Biochemist: The target is a glutaredoxin family protein from Bacillales. Where is its site?

Structural biologist: It spans the loop and helix start around a cysteine pair, a charged helix, and the loop that follows. All structures and binding effects here are computed, not measured.

Biochemist: The target sequence is: MKLYTQNVCPKCMLAKMWIQQSGKEVEYINLDEHEELREVLRSKGLSSLPVLEVDGEFITDQNEIQQVFLG

The starting antibody Fv is: VH: EVQLVESGGGLVQPGGSLRLSCAASGFSVSDVPIHWVRQAPGKGLEWVGALYVTGRIDYNSNLKSRFTISRDTSKNTVYLQMNSLRAEDTAVYYCARPNVDTLGYGLGYWGQGTLVTVSS VL: DIQMTQSPSSLSASVGDRVTITCRASESIRFELSWYQQKPGKAPKLLIYNADNLQSGVPSRFSGSGSGTDFTLTISSLQPEDFATYYCKQDVRSPFTFGQGTKVEIK

Predicted starting complex, target first:
């Protein structure tokens, strides 16, 4: 699983807390350091952070992200 | 408590140089892109350029040869160095940064601007 | 470069009127458009981002719509504090570009 974040992102911090509580392994991708990936995500119609990628699917709804990790 | 404060504006002769400062508080200038936007008196907004987190800089192509953006992380400040100034560079200069929790480039935080007047 | 054209350039309206401002891009910008309000002597203020997302602290009488090349800012019931100049901006790629502005004046 991949979580796309940026440096200043309160909702990203919440998602990181859920991941820590779950103990699941997640690759973090900081888009402030990868602007080319930011453009790729935007071109897919994604507009908010964080973005969770699971098996090629992109999840942006905060309740869905929480449910992936906590239940 | 996010604040951006521009300074360094003033009266300068054509062909002169001026360095503007954008002092940030409530966040680090190394953590977000910082944009410069200008507005000539009675005119619309014109994007000048942006300094990204990686140090990459994009400029408006018309200004690229005369303007340079840089930062000093120890002072939490971004600079706009303007050289070979012309009358058409007379404007209020703003610095701005993107919103939180967004992939986009919507500029949610602005300073109050600093006036540059280029006149003989 | 992507050109942004606003219409009208200016309008006169009364308090309580519904105001509609349009913005047209020279090529598709998908949903990547922001709207700004600017009052004389003040910095621009972000109203709408990603075409239709209301910025925090902006009154709900402001709304945005559109995608592709045609976008609209609507003020459902104009208030005295809404007399200002409004700008759209494309957020797709550098050089980022603004529309020329729409001045909303009291009738």

Numbering is sequential along each chain. Binder residues carry HC or LC for heavy or light chain, and unprefixed residues are the target's. Each round builds on the best design so far, the incumbent.

The first change is HC T54N, where the CDR-H2 threonine rests against E33. Does it retain, exceed or fall short of the starting binding?

Structural biologist: It is predicted to fall far short, with no reliable pose. Asparagine lacks threonine's beta branch and might alter the loop, but that modest contact hardly explains such a loss.

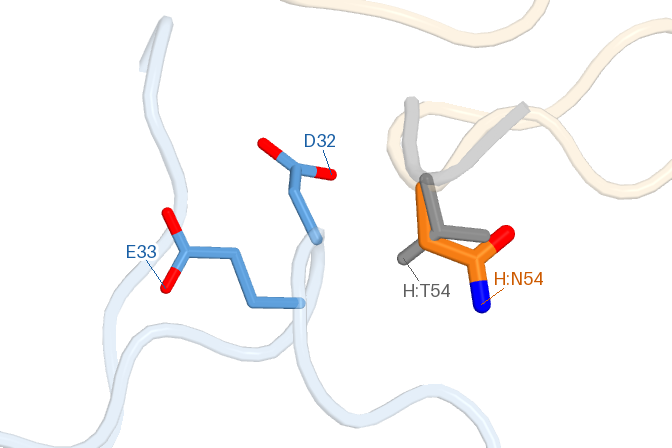
HC T54N overlaid on the earlier pose near D32 and E33, with the old side chain gray, the new one orange and target residues blue. The close-ups each come from a single predicted structure, whose polar contacts are dashed; the text counts only contacts that most of the models share.

Biochemist: LC N50, in CDR-L2, lies against S47. What happens to binding with LC N50S?

Structural biologist: Predicted binding improves, making this the incumbent. The serine only grazes S47, and HC D31 loses a hydrogen bond to N7. A shorter side chain may ease crowding, though no new contact accounts for the gain.

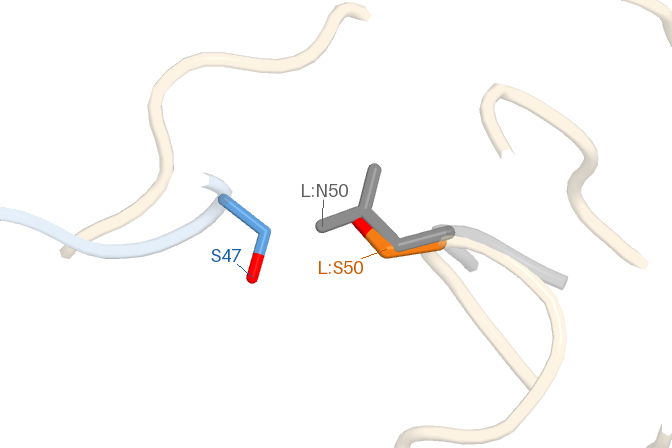
LC N50S beside S47.

Biochemist: HC T54 now just brushes D32, E33 and E35, while HC V100 in CDR-H3 sits against P10. Is HC T54K with HC V100A worth pursuing?

Structural biologist: No, it is predicted to bind far worse, and no dependable pose emerges. Lysine might seem suited to those acidic neighbors, but this pair cannot tell us which change does the harm.

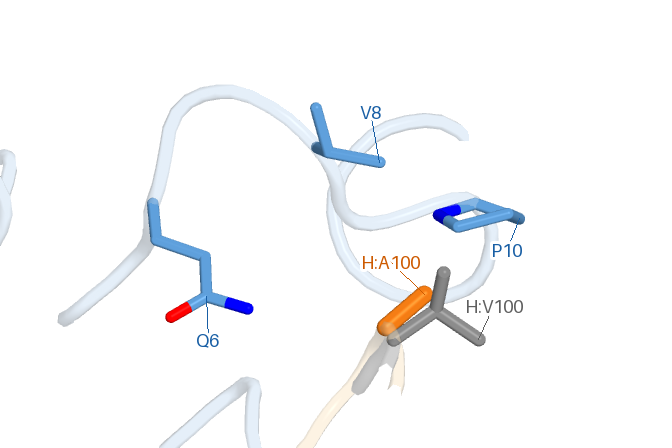
HC V100A with Q6, V8 and P10.

Biochemist: How does HC V100A alone, trimming that valine beside P10, alter the interaction?

Structural biologist: The modelled interaction is diminished, so the incumbent stays. The alanine contacts V8 instead, and HC D101 gains C9. However, HC V32 leaves V8 and the HC D31 backbone loses its bond to N7, perhaps loosening CDR-H1's hold. The milder loss suggests that the lysine contributed to the previous result.

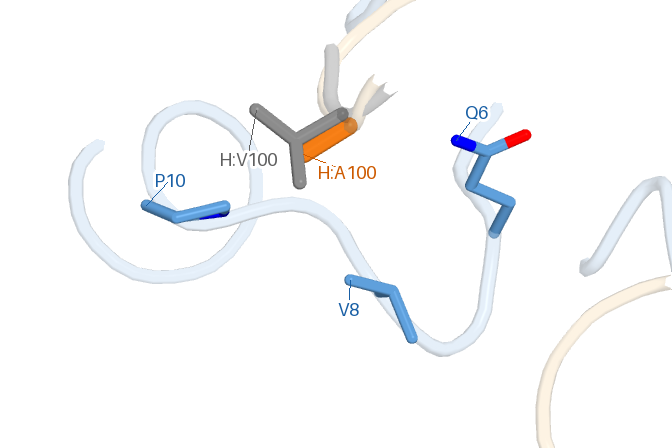
HC V100A near Q6, V8 and P10.

Biochemist: HC N99 grazes Q6, and LC V92 grazes E39 and R42. Do HC N99L and LC V92L together match, beat or trail the incumbent?

Structural biologist: They beat it in predicted binding, and both carry forward. Each leucine makes the same faint contacts as its predecessor, so the contacts don't explain the gain, and neither can be credited alone.

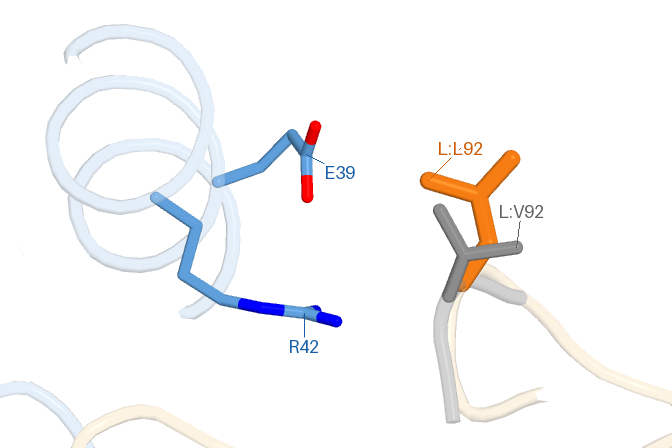
LC V92L beside E39 and R42.

Biochemist: HC V100 still lies against P10. What happens if we make HC V100A in this background?

Structural biologist: Computed binding improves, and the alanine is kept. Again it contacts V8 while HC D101 gains C9. This time the CDR-H1 contacts survive, although HC T102 loses its bond to the S47 backbone. The leucines, one immediately adjacent, may change how the loop accommodates alanine.

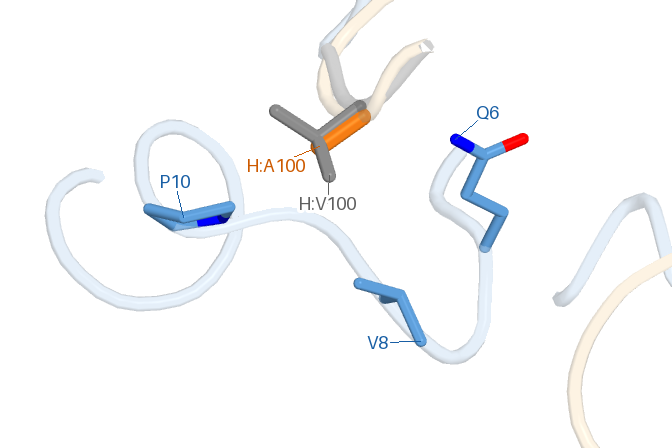
HC V100A alongside Q6, V8 and P10.

Biochemist: Neither HC P33 in CDR-H1 nor HC G106 in CDR-H3 steadily touches the target. Is HC P33K with HC G106Q worth pursuing?

Structural biologist: Yes, it is predicted to bind better and becomes the incumbent. The lysine forms salt bridges with D32 and E35, though it also approaches the positive R38. The glutamine makes no lasting contact. HC T102 regains its S47 bond and HC Y105 bonds to E39, while HC L103 loses a backbone bond to R38 and LC R30 leaves S43. Charge pairing could help, but the two changes aren't separated.

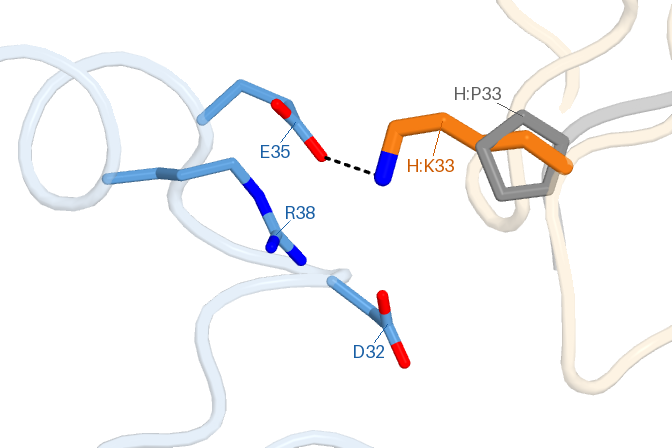
HC P33K among D32, E35 and R38.

Biochemist: HC D31 touches and hydrogen-bonds to N7. How does HC D31Q affect the interaction?

Structural biologist: The predicted strength is essentially unaltered, so aspartate stays. Glutamine still lies against N7 and bonds through its own backbone, suggesting that a negative charge is unnecessary here.

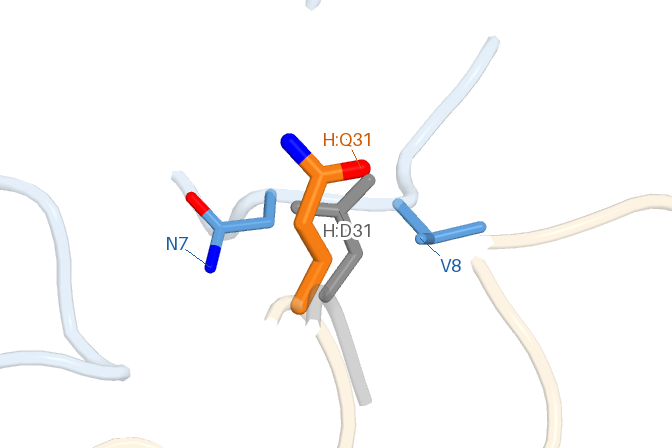
HC D31Q near N7 and V8.

Biochemist: HC L103 nestles among L41, R42, L46, S47 and L49, with a backbone-to-backbone bond to S47. Does HC L103G retain, exceed or fall short of the incumbent's binding?

Structural biologist: It falls far short in the prediction, which yields no trustworthy pose. Glycine would leave that leucine-lined pocket empty and make the loop more flexible, probably removing a main anchor.

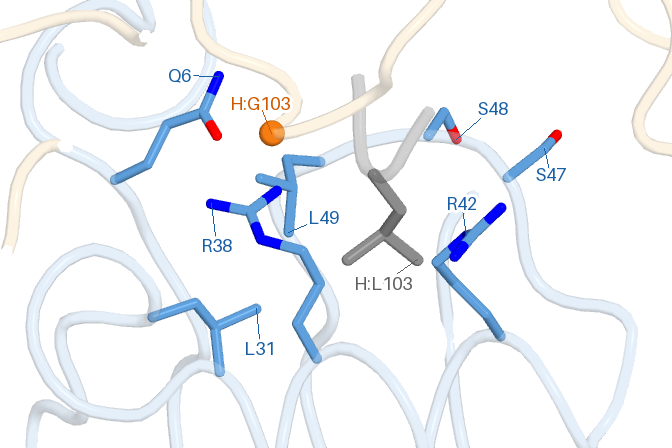
HC L103G overlaid on the earlier pose, with R38, R42, S47 and L49 among the surrounding residues.

Biochemist: HC K33 pairs with D32 and E35, close to R38. What does HC K33I do to binding?

Structural biologist: Little, as predicted binding is roughly unchanged, and lysine remains. Isoleucine makes no steady contact, and nearby hydrogen bonds rearrange. The salt bridges therefore look dispensable, perhaps offset by repulsion from R38 and the cost of shedding water. The earlier gain may owe more to removing proline or to HC G106Q.

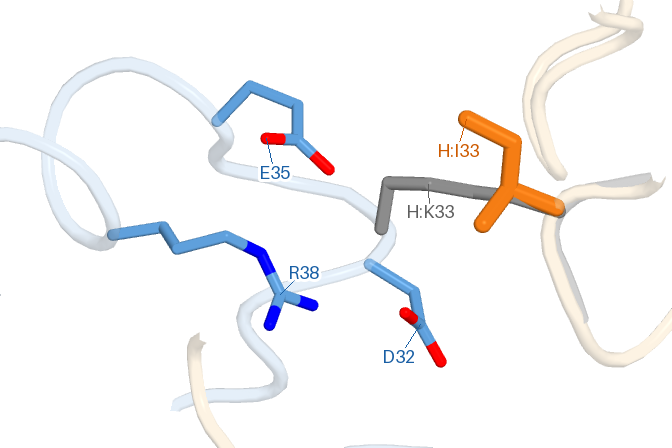
HC K33I with D32, E35 and R38.

Biochemist: HC D101 contacts C9 and K11, hydrogen-bonds to the K11 backbone, and pairs its own backbone with that of L49. Is HC D101P worth pursuing?

Structural biologist: No, predicted binding is far worse, with no convincing pose. K11 sits at a helix start, where free backbone NH groups welcome a carboxylate. Proline probably forfeits that fit, and it also lacks a backbone NH and restricts the loop.

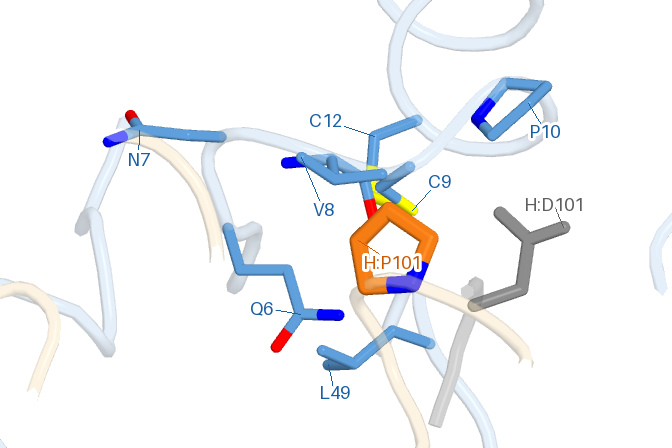
HC D101P overlaid on the earlier pose near C9, P10, C12 and L49.

Biochemist: HC R97, at the base of CDR-H3, only skims V8. How does HC R97M alter the interaction?

Structural biologist: Its modelled strength is about the same, and arginine stays. Methionine has no steady target contact. HC T102 and HC Y105 lose hydrogen bonds, while HC L103 bonds to R38 and LC R30 pairs with E39, which may compensate.

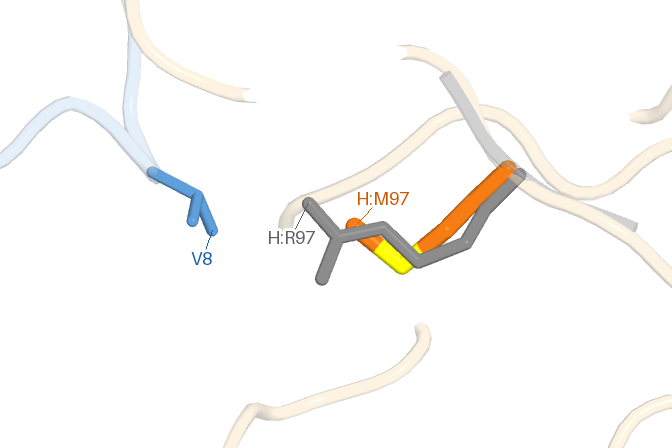
HC R97M near V8.

Biochemist: HC D101 holds C9, K11 and L49, while LC E32 lies against R42 in a salt bridge. Does HC D101Y with LC E32W match, beat or trail the incumbent?

Structural biologist: It trails far behind in predicted binding. Tyrosine keeps only the L49 backbone bond. Tryptophan contacts R42 and S47 but cannot form the salt bridge, and HC D31 and HC T102 also lose hydrogen bonds. Losing either carboxylate could be responsible.

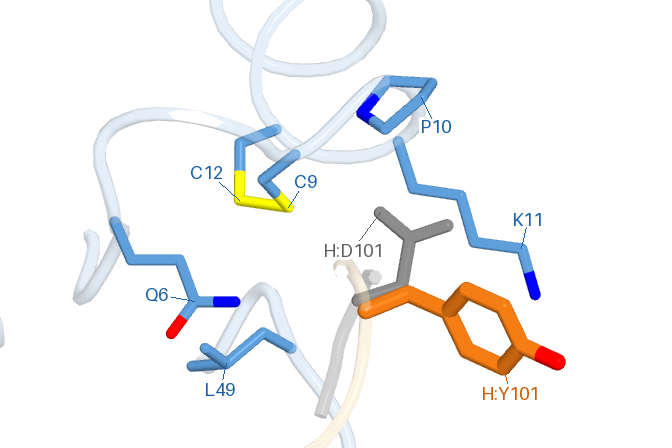
HC D101Y with C9, P10, K11 and L49.

Biochemist: HC T54 lightly touches D32 and E33, and HC D101 bonds to K11 and L49. What happens with HC T54N plus HC D101W?

Structural biologist: Binding is predicted to get much weaker. Asparagine just brushes D32. Tryptophan lies against C9 and P10 and keeps the L49 bond, but loses K11. That fits a preference for aspartate, although HC T54N was damaging alone in the starting design, so blame is uncertain.

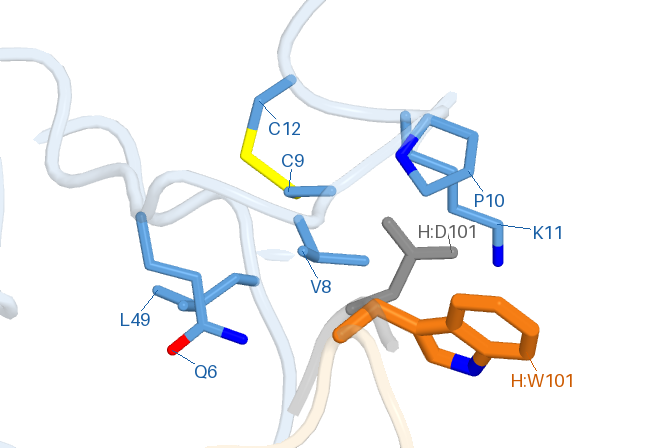
HC D101W with C9, P10, K11 and L49.

Biochemist: HC L103 fills the pocket bordered by L41, R42, L46, S47 and L49. Is HC L103D worth pursuing?

Structural biologist: No, it is expected to bind far worse. Aspartate keeps the S47 backbone bond and gains a salt bridge with R42, but loses all the pocket's leucines. Taken with glycine, this suggests that nonpolar bulk matters and charge pairing cannot replace it.

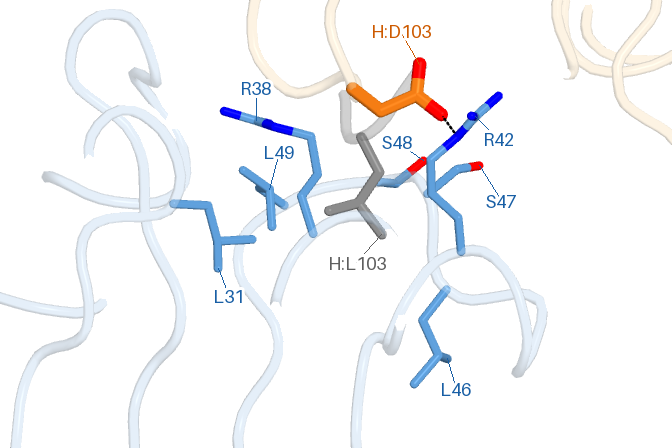
HC L103D among R38, R42, L46, S47 and L49.

Biochemist: How does HC T54H, replacing the threonine that skims D32 and E33, affect the interaction?

Structural biologist: Predicted binding is about unaltered, so threonine remains. Histidine bonds to the D32 backbone and rests on E33, but HC Y105 loses its E35 bond and LC E32 its packing against R42, possibly cancelling any benefit. Size alone seems not to explain the other results at this position.

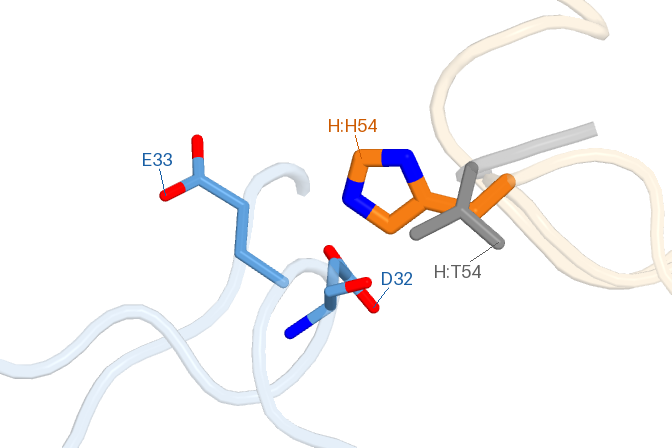
HC T54H beside D32 and E33.

Biochemist: HC V53 lies against D32. HC T102 bonds through its backbone to Q6 and R38, and also bonds to the S47 backbone. Does HC V53N with HC T102S retain, exceed or fall short of the incumbent's binding?

Structural biologist: It roughly retains it in the prediction, and neither change is adopted. Asparagine hydrogen-bonds to D32, while serine keeps the Q6 and S47 bonds, the latter probably through its hydroxyl. The R38 bond goes, as do the HC Y52 and HC Y105 contacts with E35, so gains and losses may balance.

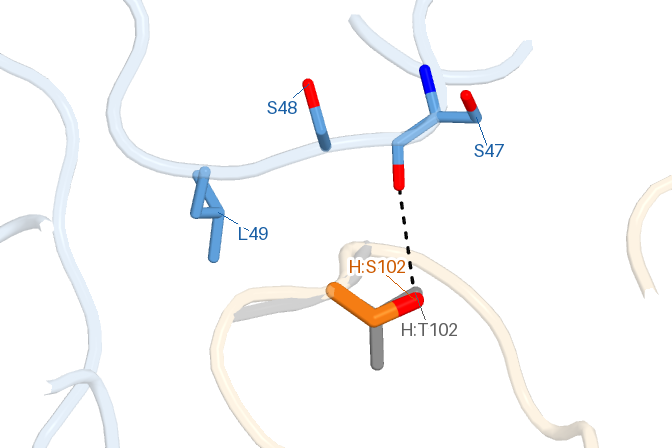
HC T102S near S47, S48 and L49.

Biochemist: Which design is best overall?

Structural biologist: The one carrying HC P33K, HC N99L, HC V100A, HC G106Q, LC N50S and LC V92L. It is predicted to bind far better than the start, with a confidently modelled interface.

Its sequence is: VH: EVQLVESGGGLVQPGGSLRLSCAASGFSVSDVKIHWVRQAPGKGLEWVGALYVTGRIDYNSNLKSRFTISRDTSKNTVYLQMNSLRAEDTAVYYCARPLADTLGYQLGYWGQGTLVTVSS VL: DIQMTQSPSSLSASVGDRVTITCRASESIRFELSWYQQKPGKAPKLLIYSADNLQSGVPSRFSGSGSGTDFTLTISSLQPEDFATYYCKQDLRSPFTFGQGTKVEIK

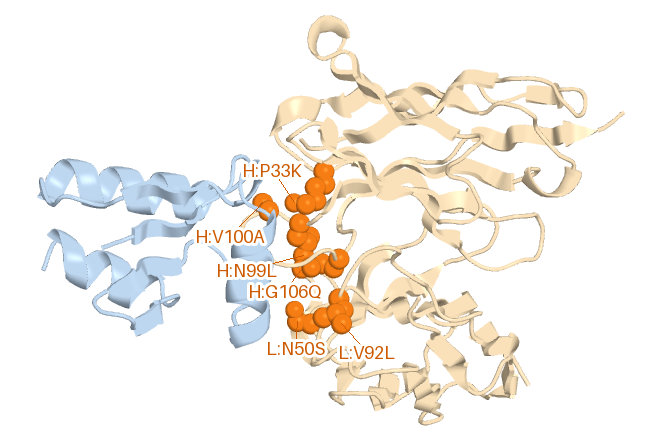
The final complex, with the target pale blue, the binder pale orange and side chains that differ from the start as orange spheres.

Biochemist: What does this target want from a binder?

Structural biologist: The predictions favor a CDR-H3 anchored by nonpolar bulk at HC L103, among L41, L46 and L49, and by a compact carboxylate at HC D101, against the K11 backbone. Both also pair backbone to backbone with the target. Between them, a small hydroxyl side chain at HC 102 reaches S47. HC Y105 bonds to E35 and E39, and LC E32 pairs with R42, though neither is tested alone.

At the edges, the predictions favor serine at LC 50, and alanine at HC 100 only once the HC 99 and LC 92 leucines are present. HC 31, HC 33 and HC 97 tolerate the alternatives tried, and extra polar contacts do not reliably improve predicted binding. The models argue against glycine or aspartate at HC 103, proline at HC 101 and asparagine at HC 54. Aromatics at HC 101 and lysine at HC 54 also look unfavorable, though that evidence comes only from paired changes.